# Reading a nanobody interface with Fe2+ transport system protein A

The starting design is a nanobody that sits across a helix and a strand of its target, Fe2+ transport system protein A from unclassified Rhodospirillaceae.

Target sequence: MQNSQMEALTLADLGPGQSGCVVKVADDALGHNLAAMGLVRGATVSLNRTAPMGNPRIYAIKGYQLSLRNEDARKVLLRLS

Starting nanobody: QVQLVESGGGPVEAGGSLRLSCAASGRNVDRYAYAWFRQAPGKEREFLSVLVWSYGITSIADSVKGRFTMSRDPAKITVYLQMNGLKPEDTAVYYCAAVAEEDAKYLGDPSSYDDWGQGTQVTVSS

This is the structural model for those sequences.
């Protein structure tokens, strides 16, 4: 039986060095620009282990470091990987 | 369309720092994504960083993380590339590029950008 809390996890909920796989990004202008930067469904993303714990936070995507404010990161749904 | 003017390049000793500037002018300049690329002799243009103006979202390529930082001045439509710990391998022409946020796709690809500056030379001596 799967724990349904995994579907409520957002990018902003990652701890340092944790990784997740993007499930859904907002279907709006913000989501369009995030997708343009590689933050798409199926992408693996992690919180930079050495990043500040503040706002914005720095995330690692393959090849890139992405800086997002916490309010924007909350609009990206993940599953832990 | 926006017009882009880079400045701040020049010679620098290895280990040194430079700050590049890119001033944007035109219509709707606050609705563009702005990127830095560089091109060393005989190489393809290499993505360094991008800033999506409306959201303040930035990304930086892994090849320069920890050394290069992109930032902006909201009072004037200007983006910056702060370059620290410079190495001879950083020698290149550095370009600012822009694309309207609504047209943005694959922002790590030079072909995604509609507007380019003329470039500024950075030369790092050993």
């Amino acid at each position: 039986m799967q724990n349904s809390q995994m579907e409520a996890l957002t990018l902003a909920d990652l701890g340092p060095g944790q990784s997740g796989c993007v499930v859904k990004v907002a279907d709006d202008a913000l989501g369009h620009n995030l997708a343009a930067m590689g933050l798409v469904r199926g992408a693996t993303v992690s919180l930079n282990r050495t990043a500040p714990m503040g706002n914005p936070r720095i995330y690692a995507i393959k090849g890139y470091q992405l800086s997002l404010r916490n309010e924007d990161a909350r609009k990206v749904l993940l599953r832990l990987s | 369309q926006v017009q882009l003017v880079e400045s701040g390049g020049g010679p620098v000793e290895a280990g040194g720092s430079l700050r590049l500037s890119c001033a944007a002018s035109g219509r709707n300049v606050d609705r563009y994504a702005y990127a830095w690329f560089r091109q060393a002799p005989g190489k393809e243009r290499e993505f360094l960083s991008v800033l999506v103006w409306s959201y303040g979202i930035t990304s930086i390529a892994d090849s320069v993380k920890g050394r290069f930082t992109m930032s902006r001045d909201p009072a004037k439509i200007t983006v910056y590339l702060q370059m620290n710990g410079l190495k001879p391998e950083d020698t290149a022409v550095y370009y600012c590029a822009a694309v309207a946020e609504e047209d943005a796709k694959y922002l790590g690809d030079p072909s995604s950008y509609d507007d380019w500056g003329q470039g500024t030379q950075v030369t790092v001596s050993s």

Every structure and binding change here is a computed prediction rather than an observation. Numbering runs sequentially along each chain, not by an antibody scheme.

The binder's Thr58, Ile60 and Asp62 pair backbone to backbone with the target's Ser67, Gln65 and Gly63. In CDR2, Tyr55 hydrogen-bonds to the backbone of target Leu30, and Ile57 rests against Leu34, Met37 and Leu68. The CDR3 backbone bonds to the target helix at His32 and Ala36.

Each variant is compared with the baseline, the best design so far. Substituted residues always belong to the binder, and the partners they contact to the target.

## Val52Leu and Tyr106Trp

What happens when both side chains grow, one in CDR2 and one in CDR3?

Prediction: Affinity is computed to be higher, and both substitutions enter the baseline. Leu52 keeps valine's contact with Asn33 and adds Met37. Trp106 trades a backbone bond with Ala36 for packing against Met37, Gly38 and Tyr64. Better coverage of nonpolar surface may explain the gain, though neither substitution is isolated.

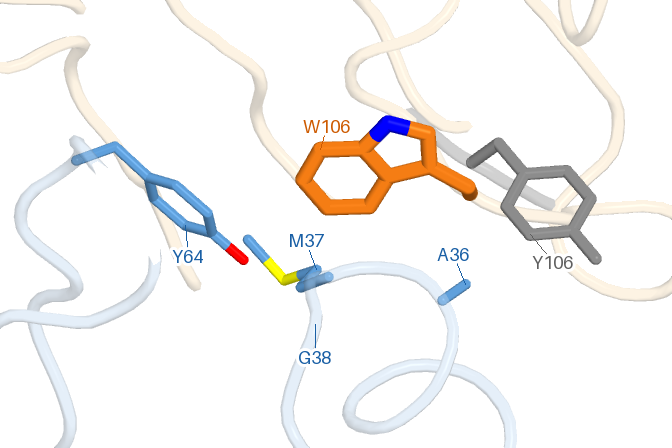
Tyr106Trp near Ala36, Met37, Gly38 and Tyr64, with the old side chain gray, the new orange and target residues blue. Dashes in these pictures mark polar contacts in a single prediction; the text goes by what most predictions agree on, which may be fewer bonds.

## Ser59Ala and Leu107Lys

How does removing a CDR2 hydroxyl and adding a CDR3 charge play out?

Prediction: The pair is computed to be strongly unfavorable. Ala59 still touches Tyr64 and Leu66, and Lys107 keeps Ala36 while adding Met37, so the contacts explain little. Placing a charge against nonpolar residues may be costly.

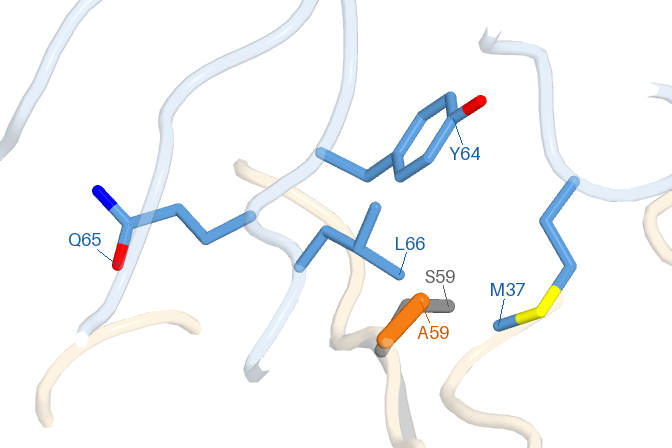
Ser59Ala beside target Met37, Tyr64, Gln65 and Leu66.

## Val50Tyr and Lys105Leu

What follows from an aromatic ring in CDR2 and a leucine in CDR3?

Prediction: Predicted affinity is far lower, with no reliable binding arrangement. Val50 only grazes Met37 in the baseline, as Lys105 does Ala36. Those light contacts leave the cause unclear.

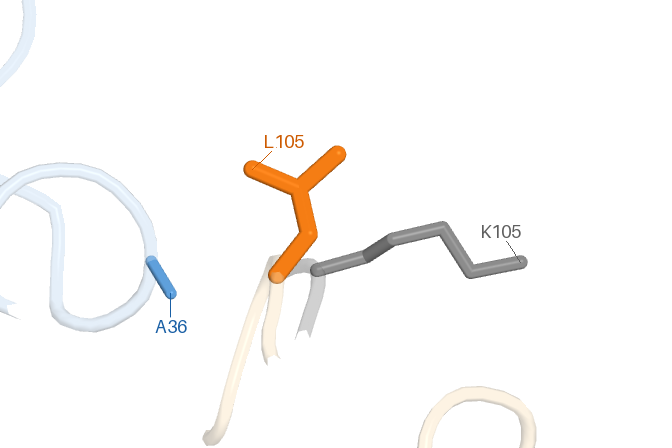
Lys105Leu near target Ala36, overlaid on the baseline pose.

## Asn28Thr, Leu52Ile and Lys105Tyr

How does the design respond to a substitution in each CDR?

Prediction: The combination is computed to be very unfavorable, and its placement is uncertain. Baseline Asn28 has no stable partner and Lys105 is peripheral. Isoleucine branches closer to the backbone than leucine and might fit differently against Asn33 and Met37, but no single cause emerges.

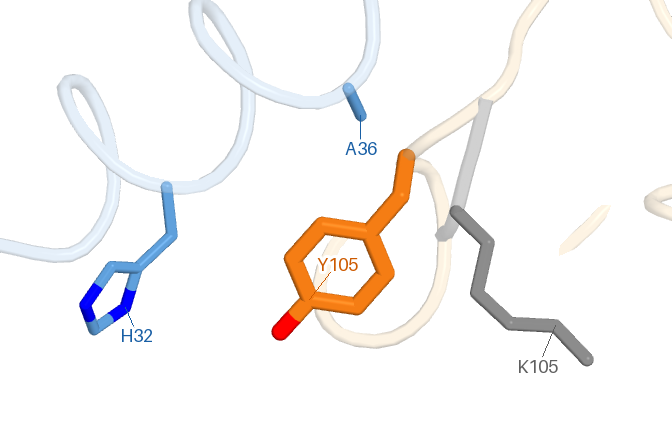
Lys105Tyr near target His32 and Ala36, overlaid on the baseline pose.

## Leu52Arg, Tyr55Arg and Ile57Pro

What do two arginines and a proline do in CDR2?

Prediction: Predicted affinity drops sharply, and no convincing complex forms. The original residues cover Leu30, Asn33, Met37 and Leu68. Arginine's charge probably suits this largely nonpolar surface poorly, and proline may distort the backbone approaching the strand.

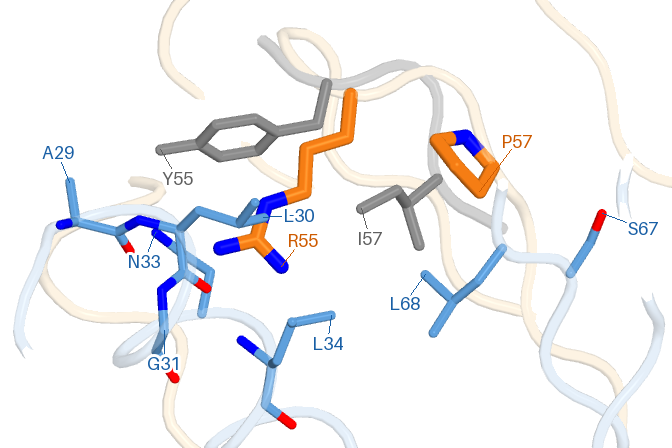
Tyr55Arg and Ile57Pro overlaid on the baseline pose, near target Leu30, Asn33, Leu34 and Leu68.

## Tyr55Phe, Ala104Tyr and Trp106Ile

What comes of removing a CDR2 hydroxyl while moving CDR3's aromatic bulk?

Prediction: Computed affinity is much lower, and the pose is doubtful. Phenylalanine cannot make Tyr55's hydrogen bond to Leu30. Isoleucine offers less surface than tryptophan to Met37, Gly38 and Tyr64, while Tyr104 might crowd Asn33 and Ala36, which alanine only brushes.

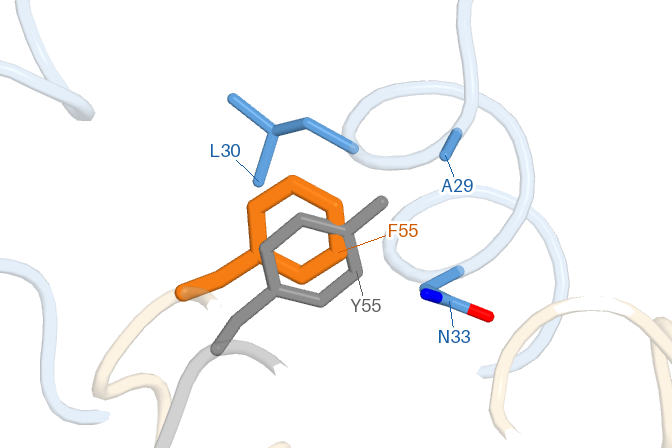
Tyr55Phe beside target Ala29, Leu30 and Asn33.

## Tyr55Phe, Ser59Arg and Ala104Gly

How does Phe55 fare alongside a longer residue 59 and a smaller residue 104?

Prediction: This set is computed to be highly unfavorable, without a dependable pose. Besides the missing hydroxyl, arginine may be too large for serine's place against Tyr64 and Leu66, and glycine may loosen CDR3.

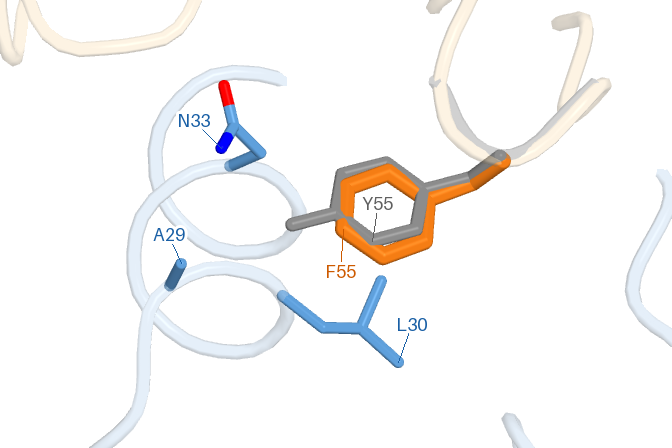
Tyr55Phe overlaid on the baseline pose, near target Ala29, Leu30 and Asn33.

## Val50Pro and Glu101Phe

What is the effect of a proline in CDR2 and a phenylalanine in CDR3?

Prediction: Predicted affinity is far lower. Pro50 and Phe101 turn glancing contacts into packing against Met37 and Asn33, respectively, so added contact does not ensure a gain. Proline might strain the nanobody's own fold.

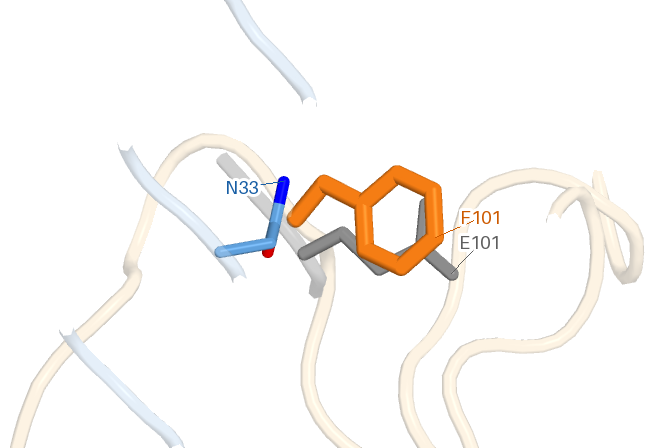
Glu101Phe beside target Asn33.

## Thr58Phe and Trp106Met

What if CDR2 gains an aromatic ring while CDR3 gives one up?

Prediction: The exchange is computed to be markedly unfavorable. Phe58 keeps the backbone bond to Ser67 and adds nothing. Met106 bonds to Ala36 through its backbone but lacks tryptophan's packing on Met37, Gly38 and Tyr64, a plausible source of the loss.

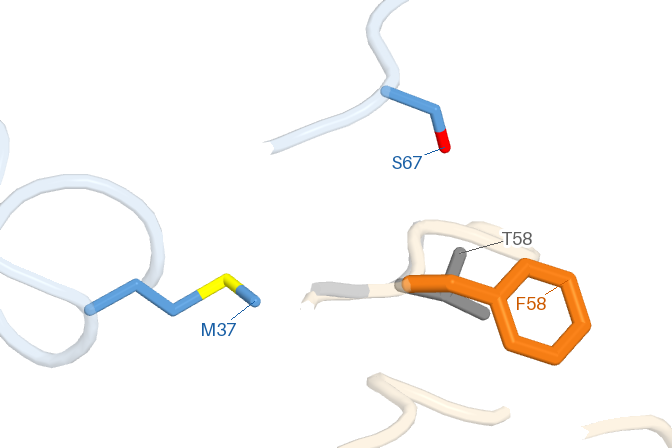
Thr58Phe beside target Met37 and Ser67.

## Tyr55Phe and Trp106Tyr

What happens when Phe55 accompanies a return to the original residue 106?

Prediction: Predicted affinity falls steeply, and the binder finds no trustworthy position. Tyr106 gives up tryptophan's broad ring, but the starting design accommodates it. Suspicion therefore falls mainly on losing Tyr55's bond to Leu30, although that change is not tested alone.

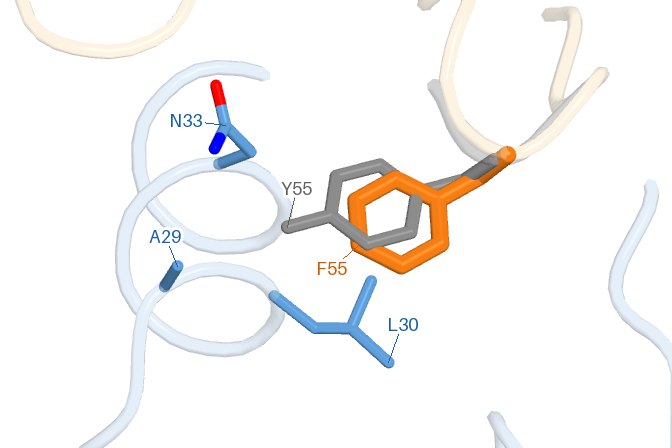
Tyr55Phe with target Ala29, Leu30 and Asn33, superimposed on the baseline pose.

## Thr58Gln and Gly108Tyr

How do a longer polar residue in CDR2 and a new ring in CDR3 compare with the baseline?

Prediction: The pair is computed to be favorable and is carried forward. Gln58 preserves the Ser67 backbone bond. Where glycine had no stable contact, Tyr108 packs against Met37 and Tyr64 and hydrogen-bonds to Met37's backbone. It takes over that packing from Trp106, while binder Phe47 also meets Tyr64. The new tyrosine seems the likelier contributor.

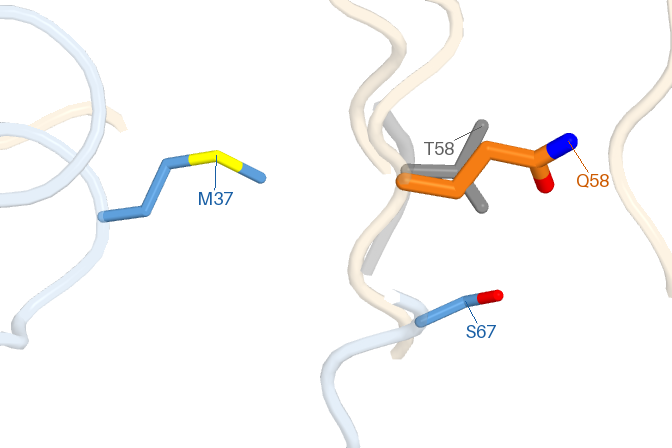
Thr58Gln beside target Met37 and Ser67.

## Tyr55Gln and Tyr108Leu

What results from replacing these tyrosines with a polar and a nonpolar side chain?

Prediction: Predicted affinity is much lower. Gln55 still touches Leu30 but hydrogen-bonds to Asn33 instead. Leu108 keeps Tyr64 and loses both interactions with Met37. Trp106 regains packing, apparently too little to offset the lost bonds to the target backbone.

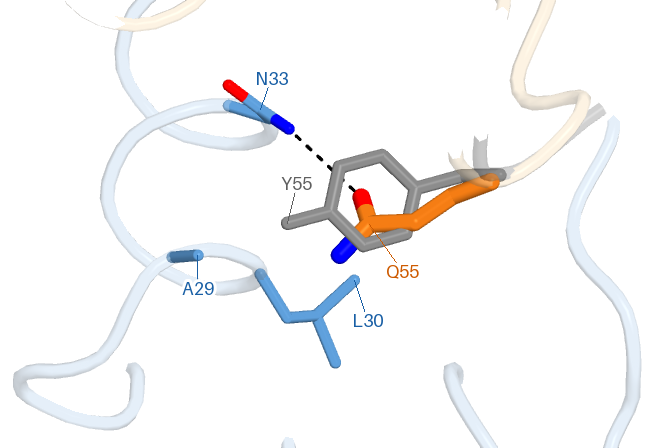
Tyr55Gln beside target Ala29, Leu30 and Asn33.

## Tyr55Phe, Lys105Pro and Tyr108Ser

What if phenylalanine and serine replace the tyrosines, with a proline added to CDR3?

Prediction: These substitutions are computed to be very unfavorable, leaving the pose unresolved. Phe55 lacks the hydroxyl for Leu30, and Ser108 is probably too short to span Met37 and Tyr64. Proline may also reshape the loop near Ala36.

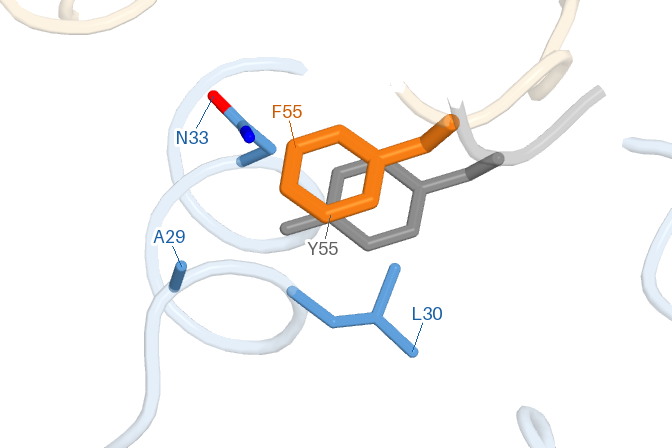
Tyr55Phe near target Ala29, Leu30 and Asn33.

## Tyr55Pro and Ile57Lys

How does CDR2 respond to a proline and a lysine?

Prediction: Computed affinity is far lower, with no credible docking. Proline removes the ring and hydroxyl facing Leu30. Baseline Ile57 touches Met37, Leu68 and Asp72; lysine could complement the aspartate but probably suits the nonpolar pair poorly.

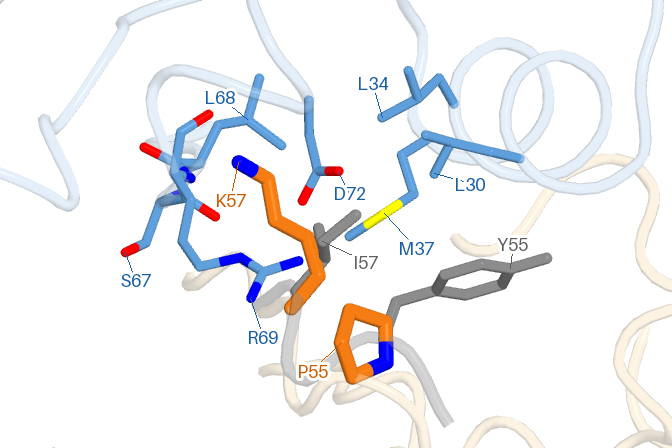
Ile57Lys and Tyr55Pro overlaid on the baseline pose, near target Leu30, Met37, Leu68 and Asp72.

## Ser59Gln, Glu101Asp and Leu107Val

What follows from lengthening one CDR2 side chain and shortening two in CDR3?

Prediction: The trio is computed to be strongly unfavorable, and its placement is unreliable. Glutamine may disrupt Ser59's bond to the Gln65 backbone, and valine may cover Ala36 less well than leucine. Glu101 only skims His32 and Asn33, so its role is unclear.

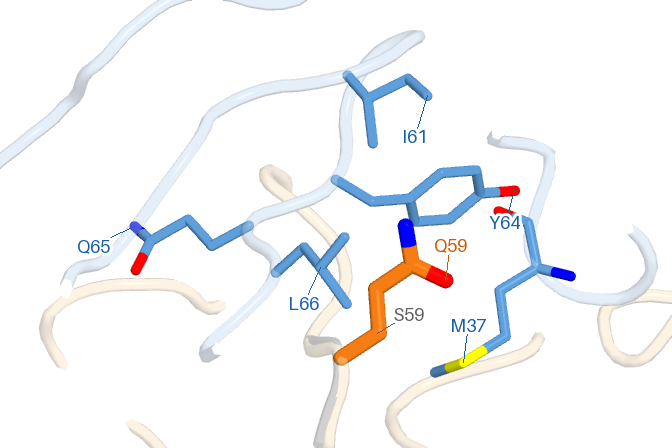
Ser59Gln among target Met37, Ile61, Tyr64, Gln65 and Leu66.

## Ile57Glu and Lys105Ile

What happens when CDR2 gains a charge and CDR3 loses one?

Prediction: A large drop in affinity is predicted, with no settled pose. Glutamate would put negative charge against Met37 and Leu68 and near Asp72, a likely mismatch. Losing Lys105, which just grazes Ala36, may also contribute.

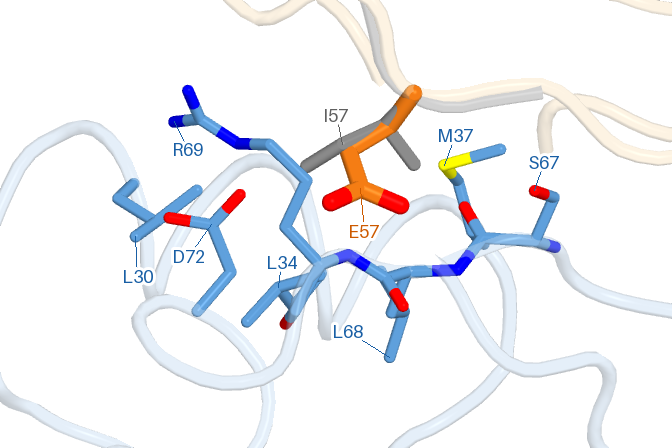
Ile57Glu overlaid on the baseline pose, near target Leu34, Met37, Leu68 and Asp72.

## Leu107Phe and Tyr108Leu

What does shifting the aromatic ring one place along CDR3 do?

Prediction: Predicted affinity is lower. Phe107 retains Ala36 and adds Met37, but Leu108 touches only Tyr64, losing tyrosine's packing and hydrogen bond with Met37. Binder Asp62 also loses its bond to Gln65. These losses seem to outweigh the added packing.

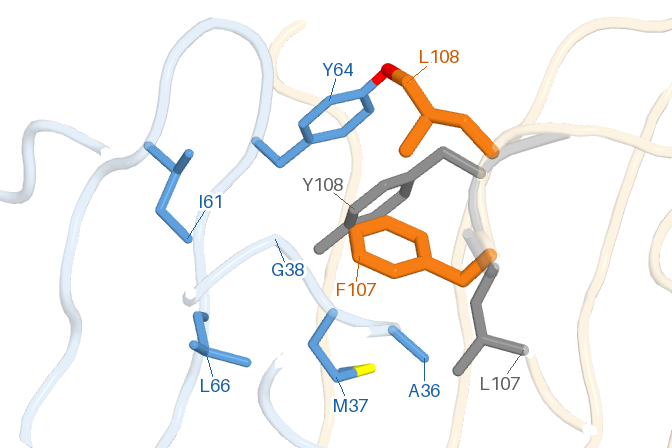
Tyr108Leu and Leu107Phe near target Ala36, Met37, Gly38 and Tyr64.

## Leu52Val, Gln58Thr and Leu107Phe

How does Phe107 fare beside Tyr108, with two CDR2 positions restored to their starting residues?

Prediction: The combination is computed to be favorable and becomes the baseline. Phe107 extends leucine's Ala36 contact to Asn33 and Met37. Val52 releases Met37, perhaps making room for the ring, and Thr58 keeps the Ser67 bond. Tyr55 regains Ala29 and Ile57 regains Leu34. No substitution can claim the gain alone.

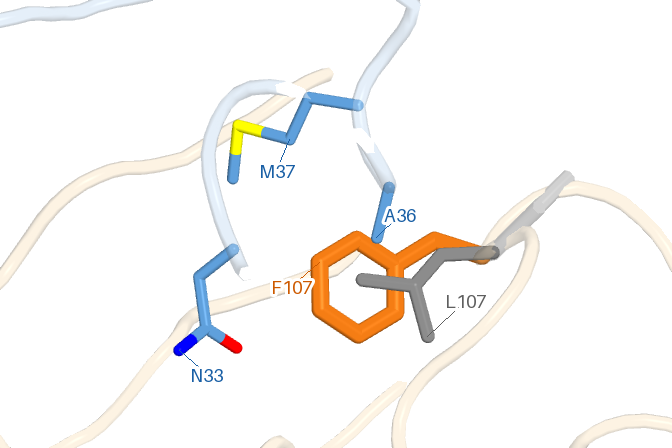
Leu107Phe beside target Asn33, Ala36 and Met37.

## The resulting design

This last variant is the best overall, with a confidently modelled interface and far higher predicted affinity than the start. It retains Tyr106Trp, Leu107Phe and Gly108Tyr.

Final nanobody: QVQLVESGGGPVEAGGSLRLSCAASGRNVDRYAYAWFRQAPGKEREFLSVLVWSYGITSIADSVKGRFTMSRDPAKITVYLQMNGLKPEDTAVYYCAAVAEEDAKWFYDPSSYDDWGQGTQVTVSS

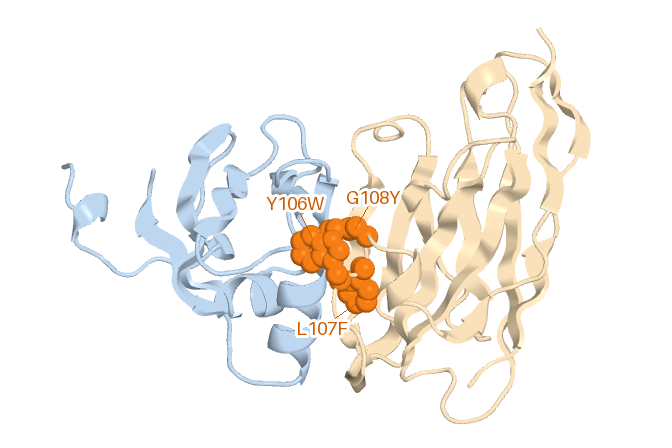
The final complex, with the target pale blue, the binder pale orange and side chains that differ from the start as orange spheres.

## What this target wants

The predictions favor aromatic coverage around target Met37. Binder Trp106 lies against Gly38, Phe107 covers Asn33, Ala36 and Met37, and Tyr108 bridges Met37 and Tyr64 while adding a hydrogen bond.

In CDR2, they favor tyrosine at 55 for bonding to Leu30, nonpolar isoleucine at 57, a compact valine or leucine at 52, and serine at 59. Binder positions 58, 60 and 62 should preserve their backbone pairing along the target strand, with threonine or glutamine tolerated at 58.

The predictions discourage replacing Tyr55 or Tyr108, putting charges at 57 or 107, and introducing prolines. Variants altering the lightly touching Val50, Glu101, Ala104 or Lys105 also fare poorly. Because substitutions always come in groups, these preferences are inferences from combinations.